Engineer: The target is the YwpF protein from Caldibacillus debilis: MKTFKLADFQLIGEDGLTPVPFEDGLAINQENEENTWLIEIFLKKTDAERFRLANKDEIFRVQAIITKRENDPAYFSVKLVSYTEMDDFATVLFRGKLSGSRNYYAVSLLECLLNQNLQGEELLEAFKEGMKKKLAVRAPRSED

The starting design is a 64-residue minibinder: MQKKQKKFIELAEKIEKETKKDLRELIEWFELAGQLSPEMVQYHLEYLGVEPKYIKKLVKIVEQ

Where does it sit?

Analyst: On the target's strands, where L26, F42, M86 and L93 offer hydrophobic surface, E23, D24 and E40 carry negative charge, and T3, S82 and T84 offer hydroxyls. The binder uses its second and third helices and the loop between them. All structures and outcomes here are computed predictions, so real binding may differ.

Engineer: The first step is Q35K, in that loop, where glutamine only grazes target M1, T3, L26, I28 and E40. Does it reduce affinity?

Analyst: Yes, predicted affinity drops. The variant has no reliable placement, so contacts cannot explain why. The start remains the working design, which changes only when a substitution improves on it.

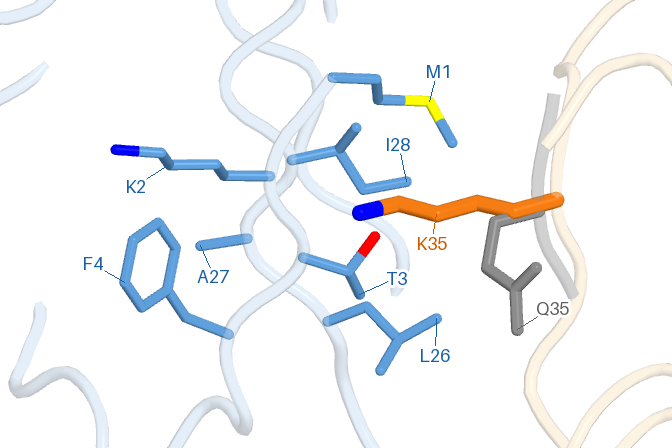
Q35K near target M1, T3, L26 and I28, with the old side chain gray, the new one orange and target residues blue. Dashes in these pictures mark polar contacts in a single prediction; the discussion ignores those that don't recur across predictions.

Engineer: Binder A33, in helix 2, rests against target L93. Which way does affinity move with A33E?

Analyst: Downward, in the prediction, and the binding arrangement is uncertain. A larger, charged side chain may fit poorly beside that leucine.

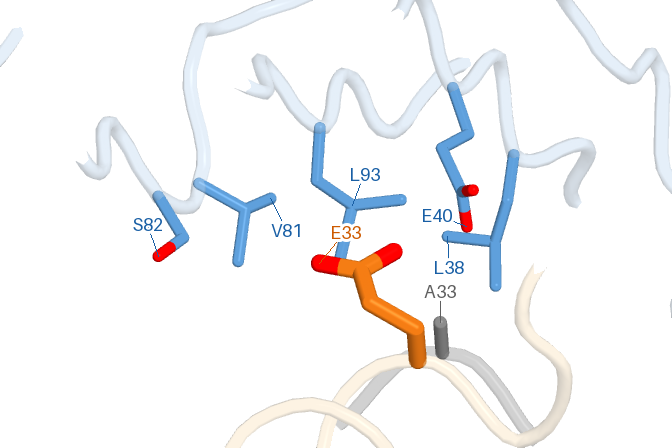
A33E with target L38, E40 and L93.

Engineer: Does Q35N, shortening that loosely engaged loop glutamine, make a better binder?

Analyst: Yes, it is predicted to, and Q35N joins the working design. Asparagine hydrogen-bonds to target T3 and lies against L26. Binder S37 also shifts a hydrogen bond from target D24 to E40. The shorter amide probably suits the distance to T3.

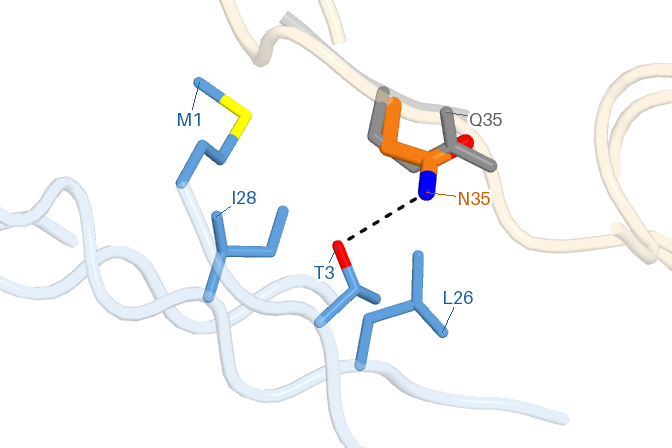
Q35N with target M1, T3, L26 and I28.

Engineer: How does A33Q, replacing the alanine on target L93 with a neutral amide, compare with the working design?

Analyst: Its predicted affinity falls far short, and no dependable complex emerges. Since glutamate and glutamine both lose here, size is a likelier problem than charge.

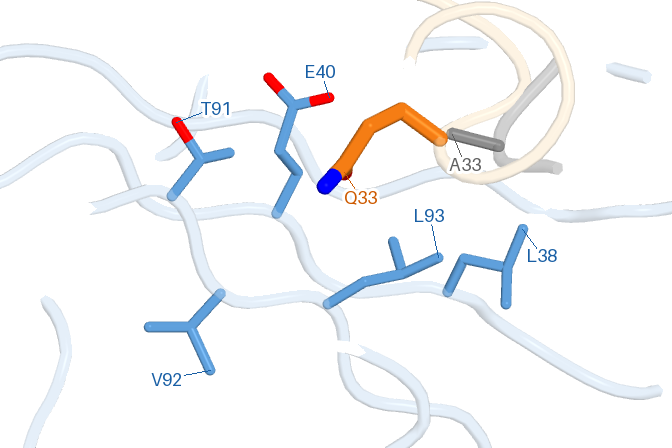
A33Q with target L38, E40, T91 and L93.

Engineer: Binder W29, in helix 2, hydrogen-bonds to target E40 and covers S82, T84, T91, V92 and L93. How would W29N fare?

Analyst: Likely far worse than the working design. Its position on the target is unresolved, but giving up the broad indole ring plausibly removes packing this design depends on.

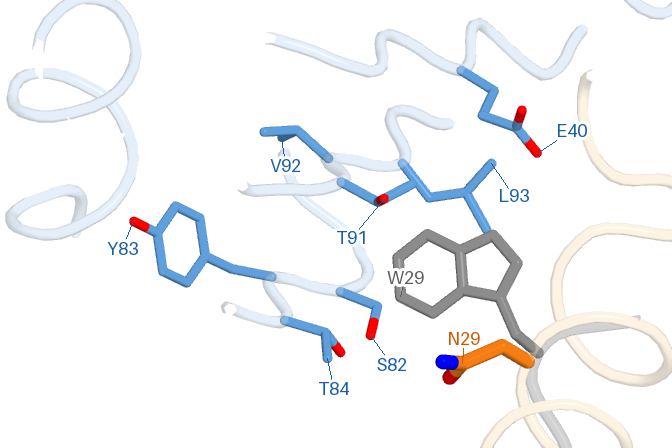
W29N with target E40, S82, T84, T91 and L93.

Engineer: Binder Y47, in helix 3, leans on target M86 and D87. Does Y47L reduce affinity?

Analyst: Yes, predicted affinity falls sharply, with no trustworthy pose. Leucine is hydrophobic, but may lack the reach and flat face that tyrosine presents to those residues.

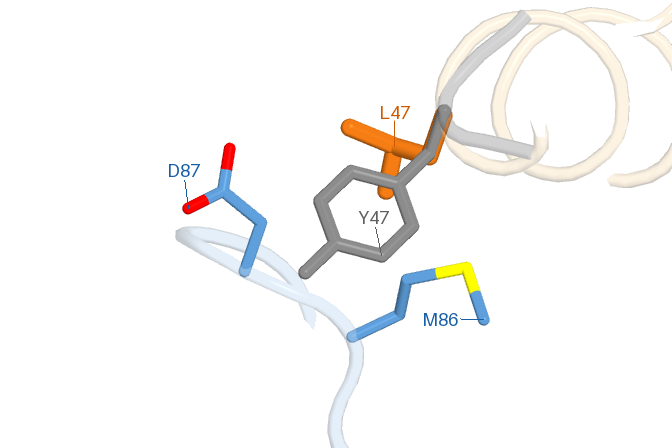
Y47L with target M86 and D87.

Engineer: Binder E39, in helix 3, touches target D24 and F42 and makes a backbone hydrogen bond to D24. Its charge lies near target E23 and D24. Where does E39R take affinity?

Analyst: Upward, as modelled, so E39R is carried forward. Arginine keeps those contacts, forms a salt bridge with target E23 and hydrogen-bonds to that residue's backbone. Turning repulsion into attraction at this acidic patch probably explains the gain.

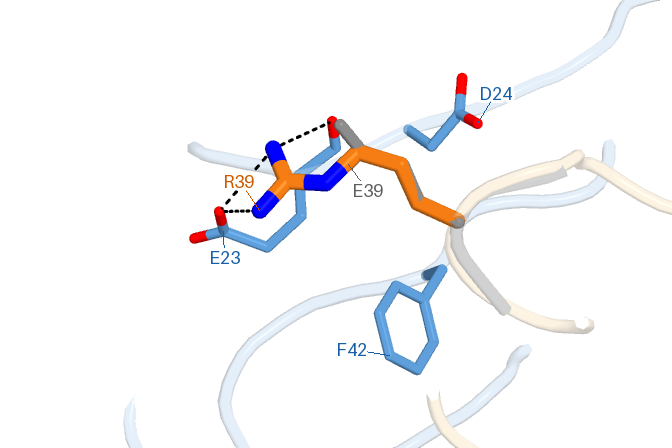
E39R with target E23, D24 and F42.

Engineer: Binder N35 hydrogen-bonds to target T3 and sits against T3 and L26. Does N35K improve the binder?

Analyst: No, it is predicted to be much worse, and cannot be placed with confidence. Long, charged lysine probably cannot reproduce the short amide's bond to T3.

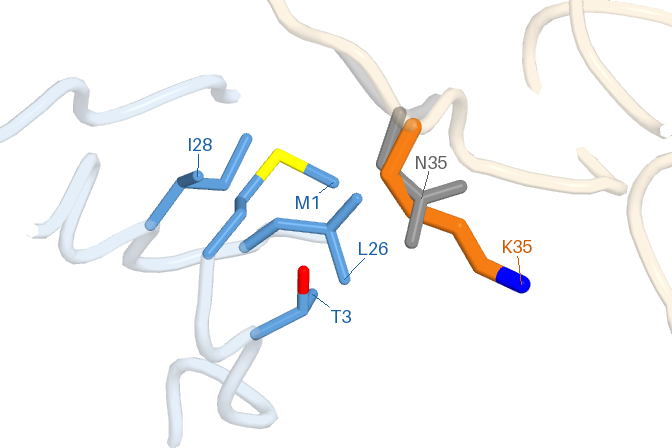
N35K with target M1, T3, L26 and I28.

Engineer: Binder H44, in helix 3, contacts target M86. How does H44Y compare with the working design?

Analyst: It comes out ahead in predicted affinity and is kept. Tyrosine still meets target M86, which binder W29 now reaches too, while binder Y43 loses its hold on target D87. The larger ring may improve packing around the methionine, though the contacts do not settle the reason.

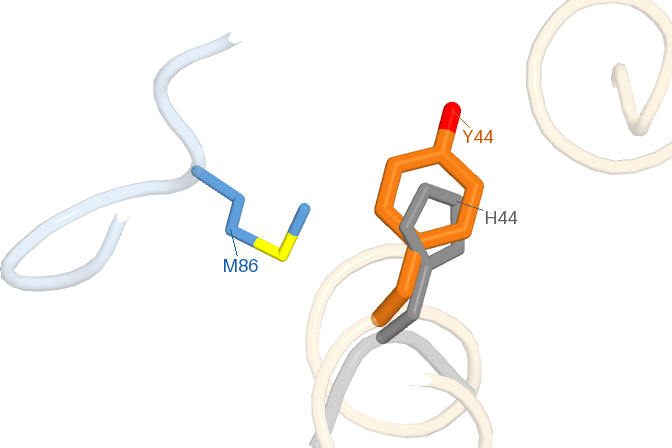
H44Y with target M86.

Engineer: Binder S37, in the loop, nestles against target D24, G25 and L26, and hydrogen-bonds to E40 through both side chain and backbone. How would the binder fare with S37L?

Analyst: Likely far worse. Leucine touches more of the target, including I41 and F42, but the hydrogen bonds to E40 disappear. So do those from binder N35 to target T3 and from binder R39 to target D24. Added packing apparently cannot replace this polar network.

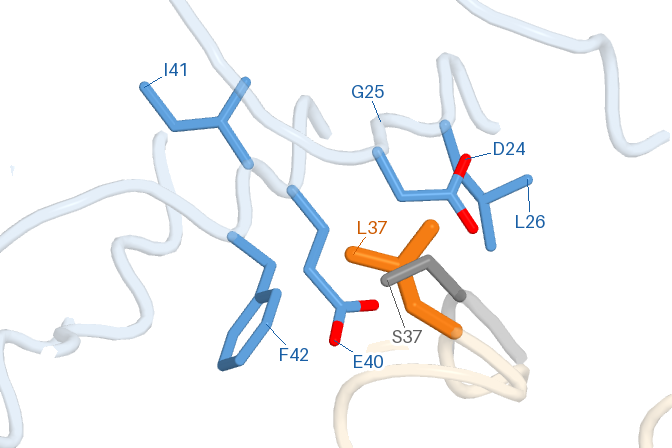
S37L with target D24, G25, L26, E40, I41 and F42.

Engineer: Does N35M, replacing the asparagine bonded to target T3 and touching L26, reduce affinity?

Analyst: Yes, computed affinity is lower. Methionine still contacts both target residues but makes no hydrogen bond to T3, suggesting that the bond matters beyond simply filling the space.

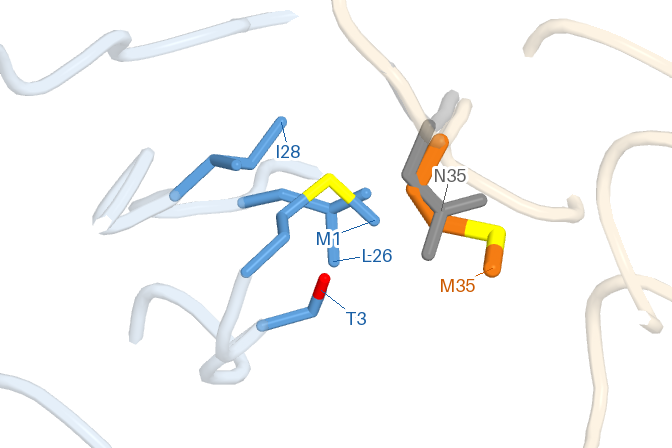
N35M with target M1, T3, L26 and I28.

Engineer: Binder M40, in helix 3, lies against target F42, M86 and T91. Which direction does affinity move with M40Q?

Analyst: Steeply downward, by prediction. Glutamine retains target F42 and T91 and even hydrogen-bonds to T91, but loses M86. Binder S37 also loses its backbone bond to target E40. Burying an amide in this largely hydrophobic patch probably costs more than the new bond returns.

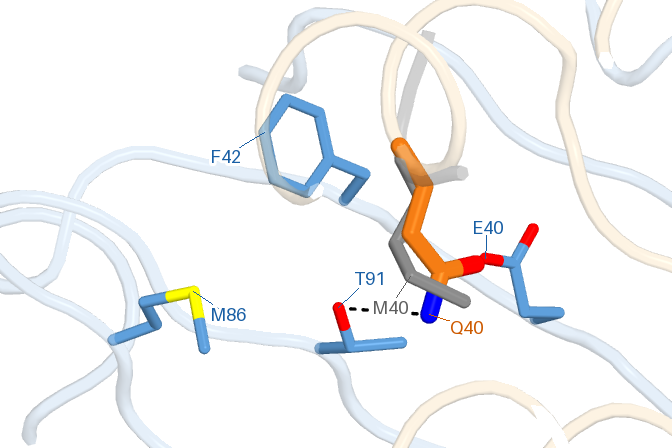
M40Q with target E40, F42, M86 and T91.

Engineer: Back at binder N35, with its bond to target T3 and contact with L26, does N35I make a better binder?

Analyst: No, a far worse one is expected. Isoleucine touches only target T3, without a hydrogen bond. It lacks the amide, and branching close to the backbone may also suit this loop poorly.

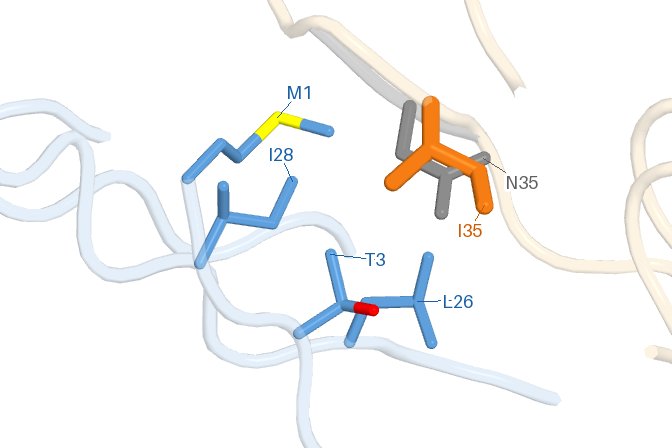
N35I with target M1, T3, L26 and I28.

Engineer: Binder W29 now rests on target T84, M86 and T91. How does W29N compare with the present working design?

Analyst: It does better in predicted affinity, and W29N is adopted. Asparagine hydrogen-bonds to target S82 and T84 and touches L93. Binder E25 gains a bond to target T84, and binder L36 meets target E40. The same substitution loses badly without E39R+H44Y. With them, tryptophan already lacks its bond to target E40 and may be cheaper to replace, though neither substitution can be credited alone.

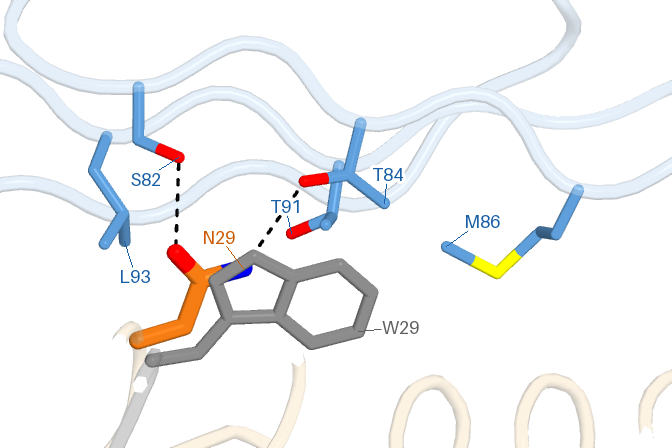
W29N with target S82, T84, M86, T91 and L93.

Engineer: Binder N35 still bonds to target T3 and touches L26. Were this design to carry N35M, how would it fare?

Analyst: Likely far worse. Methionine now finds no lasting contact, and the backbone hydrogen bond from binder A33 to target Q30 is lost. The asparagine may help hold this whole stretch in place.

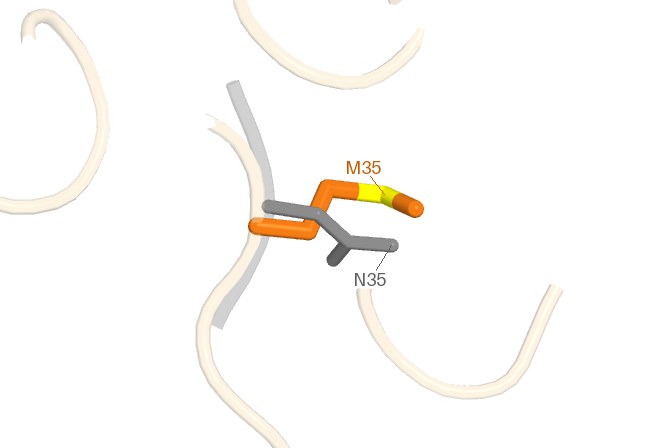
N35M, with the old binder laid onto the new pose and no target residue close enough to draw.

Engineer: Does N29H, replacing the asparagine that bonds to target S82 and T84 and touches L93, reduce affinity?

Analyst: Yes, greatly, according to the prediction. Histidine only brushes target S82, T91 and L93, and binder L32 loses contact with target V81. Although polar, the ring probably cannot match the amide's hydrogen-bonding geometry.

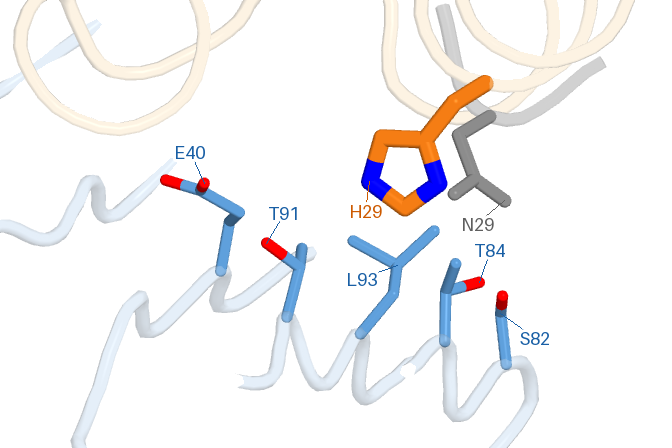
N29H with target S82, T84, T91 and L93.

Engineer: Binder A33 touches target L93 while its backbone bonds to target Q30. Which way does A33F move affinity?

Analyst: Far downward, as computed, with no well-defined complex. Acidic, neutral polar and aromatic replacements all lose, which suggests there is room here only for a small side chain.

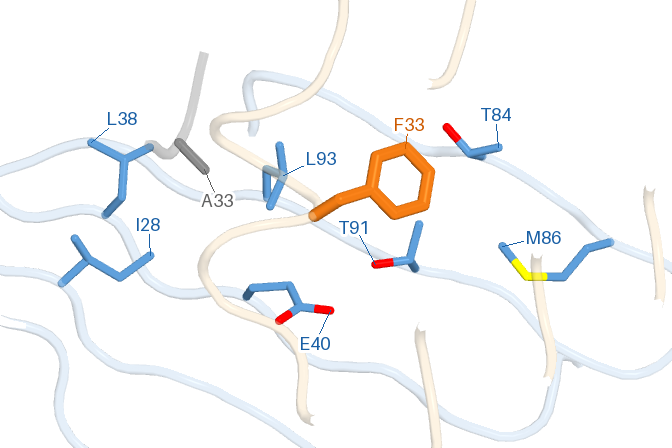
A33F with target I28, L38, E40 and L93.

Engineer: Binder G34, in the loop, just skims target M1. Does G34F make a better binder?

Analyst: No, predicted binding is much weaker. Phenylalanine gains no stable contact, and the binder sits differently on the target. Glycine may permit a backbone turn that a bulky residue resists.

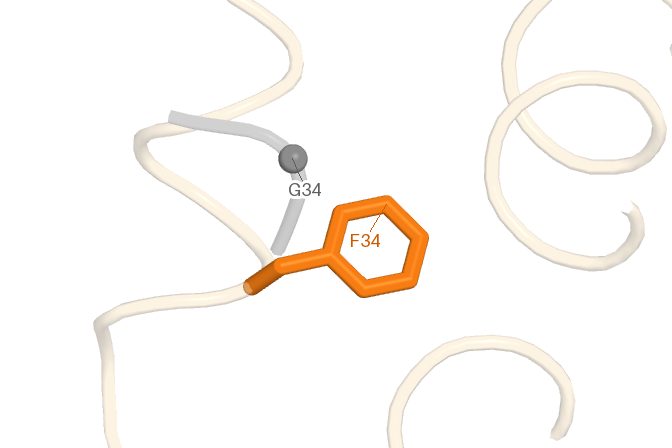
G34F, with the old binder laid onto the new pose and no target residue close enough to draw.

Engineer: How does M40E, replacing the methionine against target F42, M86 and T91, compare with the working design?

Analyst: It falls far short in predicted affinity, and its placement is uncertain. As with glutamine, a polar group probably suits this patch poorly, and the target's own E40 may repel the added charge.

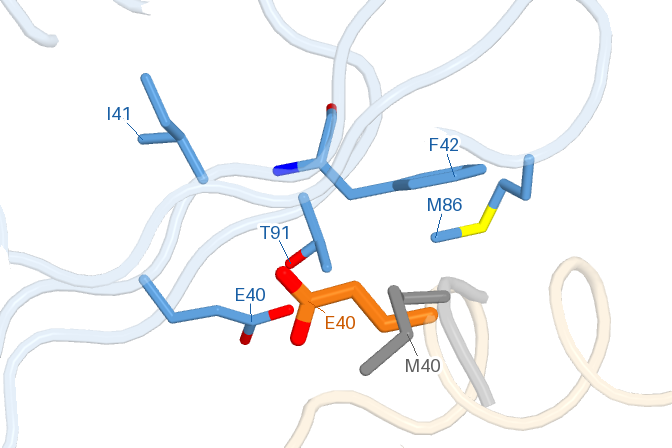
M40E with target E40, F42, M86 and T91.

Engineer: Which design ranks highest overall?

Analyst: The one carrying W29N+Q35N+E39R+H44Y. It is predicted to bind far better than the start, with a confidently modelled interface. Its sequence is: MQKKQKKFIELAEKIEKETKKDLRELIENFELAGNLSPRMVQYYLEYLGVEPKYIKKLVKIVEQ

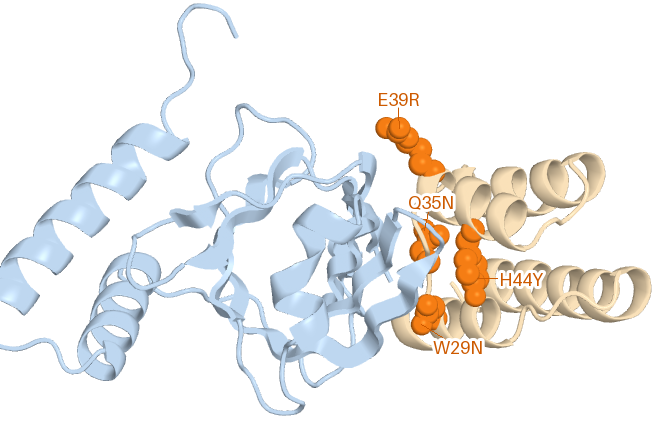
The whole final complex, with the target pale blue, the binder pale orange and side chains that differ from the start as orange spheres.

Engineer: What does this target want from a binder?

Analyst: The predictions favor hydrophobic cover for target F42 and M86, supplied by binder M40 and the aromatic rings of Y43, Y44 and Y47. Beside that patch, they favor arginine at binder position 39, facing the target's acidic E23 and D24. Elsewhere they prefer short hydrogen-bonding side chains: binder N35 for target T3, binder S37 for target E40 and, with E39R+H44Y present, binder N29 for target S82 and T84.

On the binder, they argue against bulk at 33 and 34, polar or acidic replacements at 40, leucine at 37 or 47, histidine at 29, and longer or hydrophobic side chains at 35. Position 29 also shows that a predicted preference can reverse when the rest of the interface changes.